Biochemist: A glutamate sits amid isoleucines and a phenylalanine on our target, a DUF1858 domain-containing protein from Thermotogae.

The target reads: MIEKITGQMALKQIIEMHSDLGEALSKMGFDTCCSKMSTLEDACKDKGKNLQLVLEKLNQIVDQLNLIESIEEKFKEKI

The starting antibody Fv reads: VH: QVQLVQSGAEVKKPGSSVKVSCKASGGTFSNYALHWVRQAPGQGLEWIGRIYPSDGDTNYNQKFKGRATITADKSTSTAYMELSSLRSEDTAVYYCARTLHPGGGAIKYWGQGTLVTVSS VL: QIQLTQSPSSLSASVGDRVTITCSASSSVEYIYWYQQKPGKAPKAWIYYTYILASGVPSRFSGSGSGTDYTLTISSLQPEDFATYYCQQREYSPLTFGGGTKVEIK

Structural biologist: That is target Glu72. Numbering is sequential along each chain, and residues not marked heavy or light are the target's. Every structure and outcome here is computed, with no binding measured.

Biochemist: Heavy His101 hydrogen-bonds to Glu69 and touches Glu72, while light Glu91 rests on Phe75. Would heavy H101F with light E91L make the complex more or less stable?

Structural biologist: Less stable, by prediction, so the start remains our incumbent, the best design so far. No reliable binding arrangement emerges to explain why.

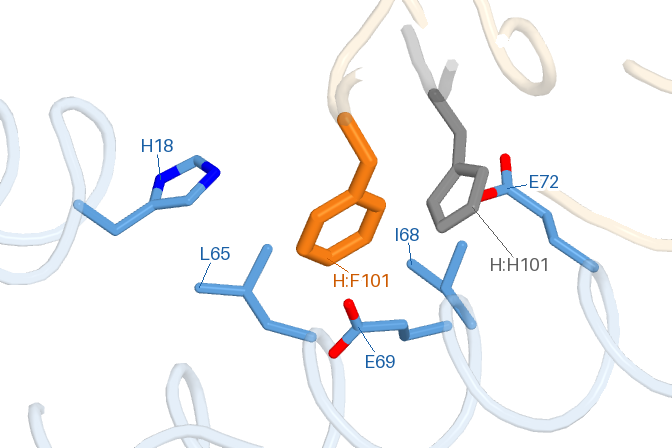
Heavy H101F near Glu69 and Glu72, with the old side chain gray, the new one orange and target residues blue. These views use one predicted model apiece and draw its polar contacts as dashes; the discussion ignores those that don't recur across predictions.

Biochemist: Take heavy H101L and G105I with light R90K. Heavy His101 bonds to Glu69, heavy Gly105 grazes Glu72, and light Arg90 salt-bridges Glu72 and touches Phe75. Affinity-enhancing or reducing?

Structural biologist: Expected to be enhancing, and all three edits carry forward. Heavy Leu101 lies against Ile68 and Glu69. Heavy Ile105 covers Glu72 and Phe75, its backbone hydrogen-bonding to Glu72. Light Lys90 only brushes Ile79. New backbone bonds reach His18 and Ser19, though a bridge to Lys74 goes. Added nonpolar packing may outweigh the lost salt bridges, but no edit is isolated.

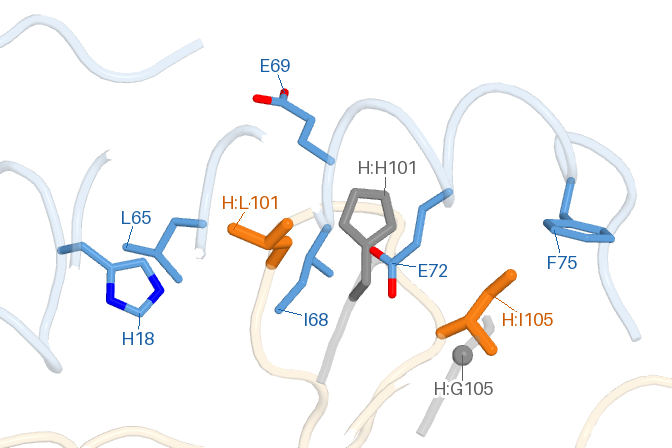
Heavy H101L and G105I near Ile68, Glu69, Glu72 and Phe75.

Biochemist: Heavy Tyr109 hydrogen-bonds to Asp20, and light Tyr48, in the framework, leans on Ile68. Will heavy Y109T with light Y48K engage the target more strongly?

Structural biologist: No, less strongly in the model. Light Lys48 still meets Ile68, but heavy Thr109 has no lasting contact. Threonine may be too short, and lysine's charge may suit that nonpolar patch poorly.

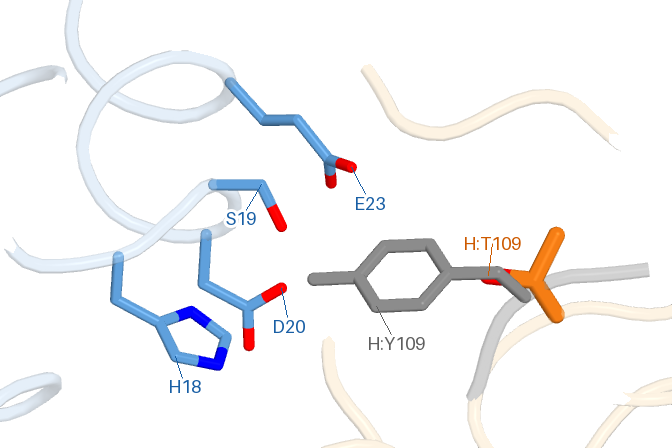
Heavy Y109T near Ser19, Asp20 and Glu23.

Biochemist: Consider heavy Y52K and G104Y with light I52L. Heavy Tyr52 touches Lys78, heavy Gly104 skims Glu72, and light Ile52 covers Leu67 and Ile68. Tighter or looser than the incumbent?

Structural biologist: Predicted to be looser. Light Leu52 keeps both partners, heavy Tyr104 just reaches Ile79, and heavy Lys52 leaves Lys78, perhaps through charge repulsion. Heavy Arg50 also loses its bond to the Ile79 backbone.

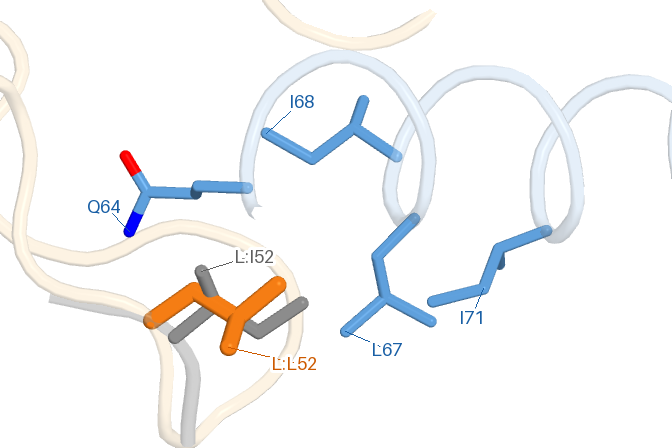
Light I52L near Leu67 and Ile68.

Biochemist: Light Tyr48 sits against Ile68, and light Ser93 brushes Ile79. What do light Y48R and S93I do to complex formation?

Structural biologist: It is predicted to be disfavoured. Light Ile93 settles onto Ile79, but light Arg48 hardly meets Ile68, and heavy Tyr109 trades Asp20 for Ser19 and Glu23. Losing the ring over Ile68 plausibly costs more than the new packing returns.

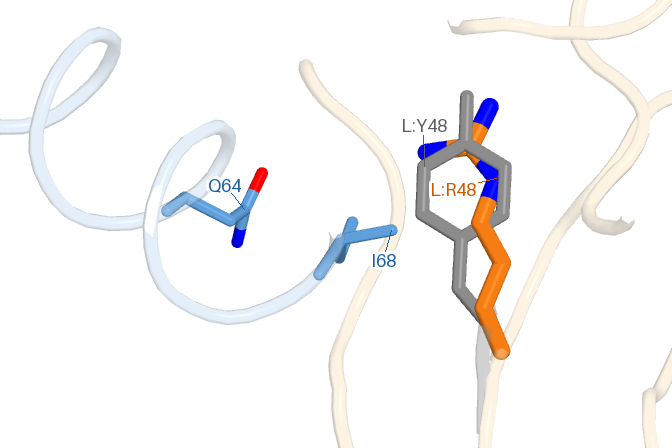
Light Y48R near Gln64 and Ile68.

Biochemist: Heavy Ile105 holds Glu72 and Phe75, and heavy Lys108 salt-bridges Asp20. With heavy I105G and K108Q, is the complex more or less stable?

Structural biologist: Far less stable, as modelled, with no dependable placement. I infer that removing both packing and a charge pair, while making CDR-H3 more flexible, undermines that loop's hold.

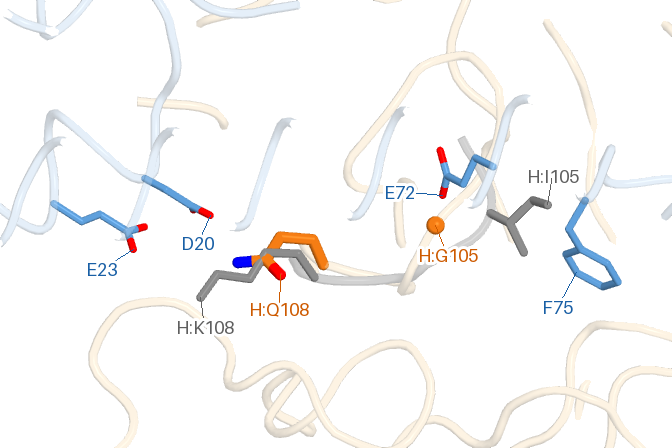
Heavy I105G and K108Q near Asp20, Glu72 and Phe75.

Biochemist: Heavy Asn59 touches Ile79, and light Tyr31 spans Ile71 and Phe75. Should heavy N59D with light Y31S enhance or reduce affinity?

Structural biologist: A reduction is expected. Neither new residue keeps a steady contact, and heavy Arg50 and heavy Tyr52 lose interactions too, despite new links to Lys76 and Lys78. Serine is probably too small to cover the hydrophobic pair.

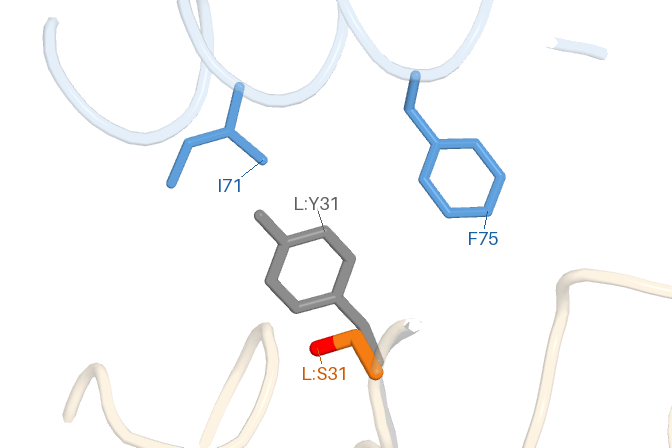
Light Y31S near Ile71 and Phe75.

Biochemist: Try heavy D57Y, L101Y and Y109K. The old residues respectively graze Lys78, contact Ile68 and Glu69, and bond to Asp20. Will this variant engage more strongly?

Structural biologist: No, far less strongly by prediction, and its position is too uncertain to read contacts. Both variants with a six-membered ring at heavy 101 fare badly, suggesting crowding, although each carries other edits.

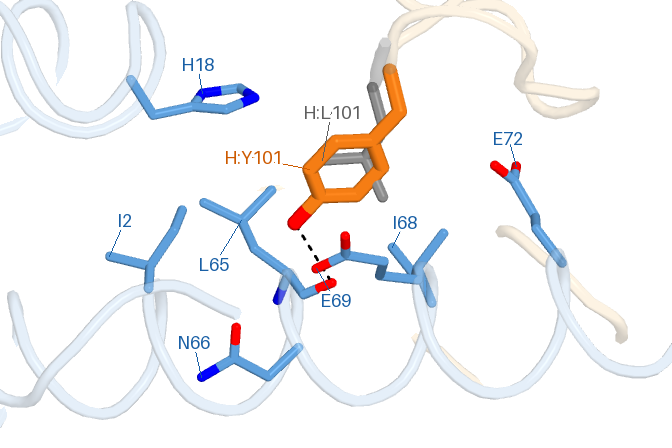
Heavy L101Y near Leu65, Ile68 and Glu69.

Biochemist: Heavy I105Y and Y109R replace the isoleucine on Glu72 and Phe75 and the tyrosine bonded to Asp20. Tighter or looser?

Structural biologist: Neither; predicted binding is about equal, so the incumbent stays. Heavy Arg109 bonds to Ser19 and salt-bridges Asp20 and Glu23. Heavy Tyr105 keeps Glu72 but loses Phe75, and CDR-H2 gives up contacts with Lys78 and Ile79. Gains and losses may cancel.

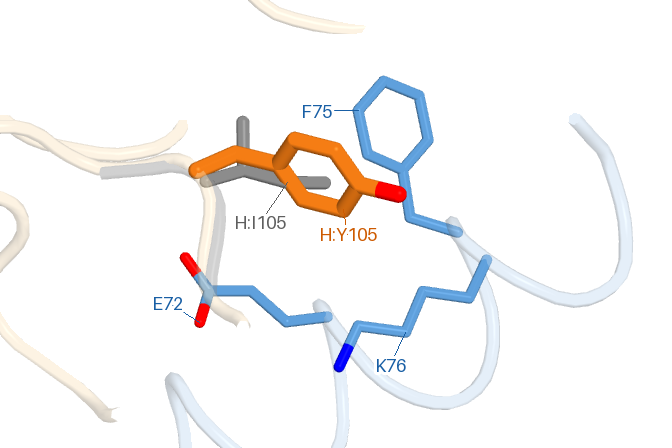
Heavy I105Y near Glu72 and Phe75.

Biochemist: In CDR-L2, light Tyr51 skims Ile71, and light Ile52 rests on Leu67 and Ile68. How do light Y51W and I52W affect complex formation?

Structural biologist: It is predicted to be heavily disfavoured. Two tryptophans may be too bulky against this helix, but without a trustworthy arrangement that is a guess.

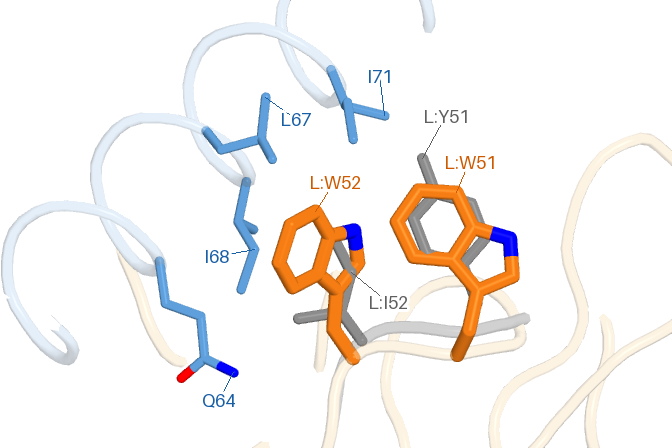
Light I52W and Y51W near Leu67, Ile68 and Ile71.

Biochemist: Heavy Tyr52 lies against Lys78, and the heavy Ala106 backbone bonds to Glu72. Would heavy Y52D with A106H stabilise the complex?

Structural biologist: It is computed to be much less stable, and the binder finds no convincing position. Histidine might crowd the backbone's approach to Glu72, while aspartate cannot supply a ring's packing.

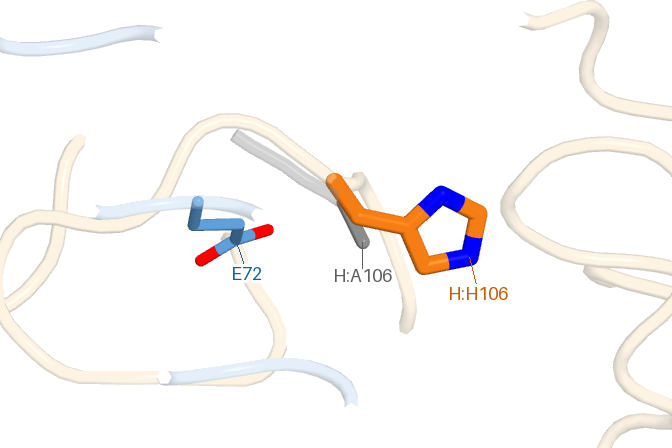
Heavy A106H near Glu72.

Biochemist: And heavy Y52Q with G104R, where the tyrosine meets Lys78 and the glycine brushes Glu72? Enhancing or reducing?

Structural biologist: Expected to reduce affinity sharply, again with no reliable contacts to inspect. The loop may need glycine's small size or flexibility. However, both variants at heavy 104 also remove heavy Tyr52, so the causes stay entangled.

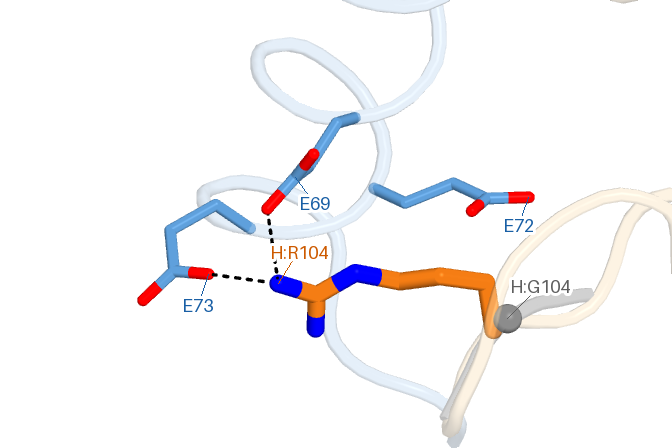
Heavy G104R near Glu69, Glu72 and Glu73.

Biochemist: Heavy Tyr109 bonds to Asp20, while light Ser55 scarcely reaches Asp20 and Ile61. Will heavy Y109H with light S55Y strengthen engagement?

Structural biologist: Yes, in the prediction, and this variant becomes the incumbent. Heavy His109 hydrogen-bonds to Ser19, and light Tyr55 spreads across Asp20, Glu23, Ala24, Lys27 and Ile61. Its ring plausibly fills space between helices that serine leaves open, though the edits share the credit.

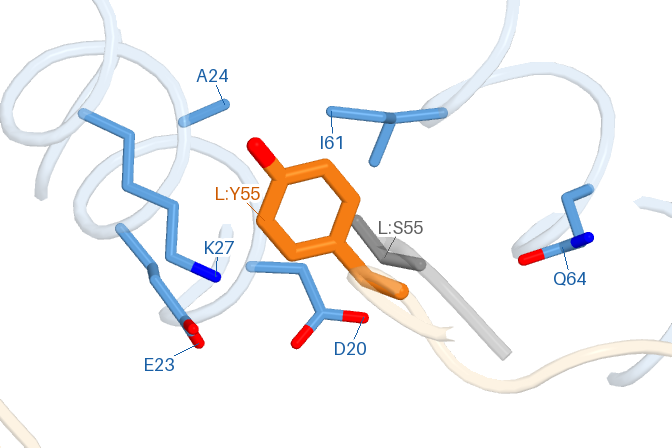
Light S55Y near Asp20, Glu23, Ala24, Lys27 and Ile61.

Biochemist: Heavy Asn31, in CDR-H1, has no steady target partner, and light Tyr92, in CDR-L3, grazes Ile79. Is binding tighter or looser with heavy N31D and light Y92H?

Structural biologist: Modelled as tighter, so both join the incumbent. Heavy Asp31 still lacks a partner, and light His92 only grazes Ile79. Light Glu30 regains its salt bridge to Lys74, but the edited residues' own contacts don't explain the gain.

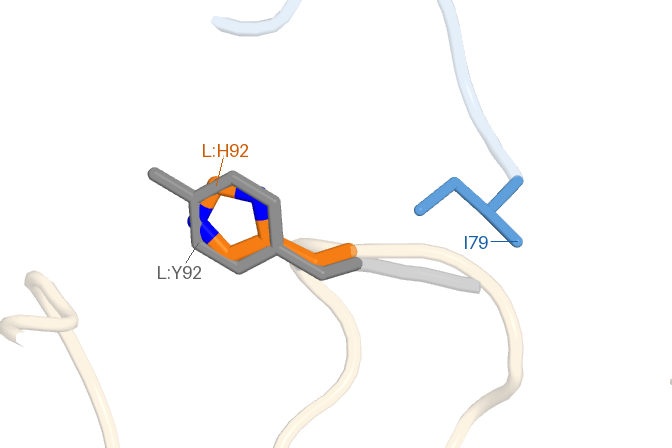
Light Y92H near Ile79.

Biochemist: Heavy Leu100 touches His18, Leu65 and Ile68, its backbone bonding to His18. Light Tyr48 meets Ile68, and light Tyr49 covers Ile68 and Ile71 while bonding to Glu72. What do heavy L100S and light Y48M and Y49H do to complex formation?

Structural biologist: It is predicted to be disfavoured. Heavy Ser100 bonds to His18, and light His49 keeps Ile71 and Glu72, but both leave Ile68, which light Met48 only brushes. Links to Lys74 and Gln64 also go. Uncovering Ile68 is a likely cost.

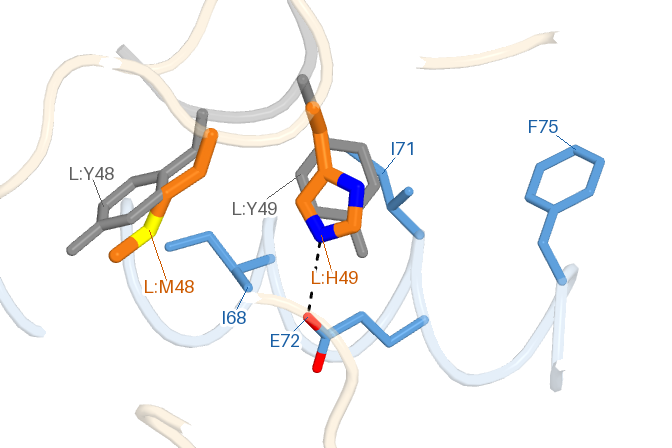
Light Y49H and Y48M near Ile68, Ile71 and Glu72.

Biochemist: Which design comes out best?

Structural biologist: The incumbent carrying heavy N31D, H101L, G105I and Y109H with light S55Y, R90K and Y92H. It is predicted to bind far better than the start, with a confidently modelled interface.

Its sequence is: VH: QVQLVQSGAEVKKPGSSVKVSCKASGGTFSDYALHWVRQAPGQGLEWIGRIYPSDGDTNYNQKFKGRATITADKSTSTAYMELSSLRSEDTAVYYCARTLLPGGIAIKHWGQGTLVTVSS VL: QIQLTQSPSSLSASVGDRVTITCSASSSVEYIYWYQQKPGKAPKAWIYYTYILAYGVPSRFSGSGSGTDYTLTISSLQPEDFATYYCQQKEHSPLTFGGGTKVEIK

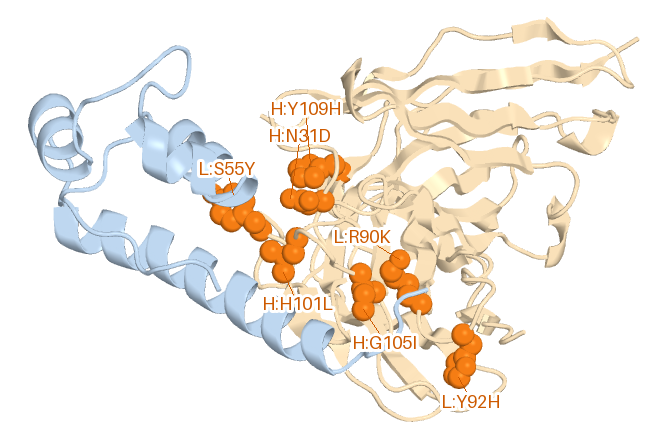
The final complex, with the target pale blue, the binder pale orange and side chains that differ from the start as orange spheres.

Biochemist: So what does this target want from a binder?

Structural biologist: The predictions favour nonpolar cover over Leu67, Ile68, Ile71 and Phe75. That comes from aliphatic side chains at heavy 100, 101 and 105 and light 52, with tyrosines at light 31, 48 and 49. Glu72 takes hydrogen bonds from light Tyr49 and the backbone of heavy 105 and 106, and apparently needs no salt bridge.

Around that core, they favour tyrosine at light 55 against Ala24 and Ile61, lysine at heavy 108 for Asp20, and a hydrogen-bonding side chain at heavy 109 that reaches Ser19 or Asp20. Light Glu30 pairs with Lys74, and heavy Arg50 holds the backbone of the target's tail.

They discourage shrinking or charging the residues over the hydrophobic patch, replacing heavy Tyr52, and adding bulk at heavy 101, 104 and 106 or light 51 and 52. Because every variant combines edits, each single-position preference remains an inference.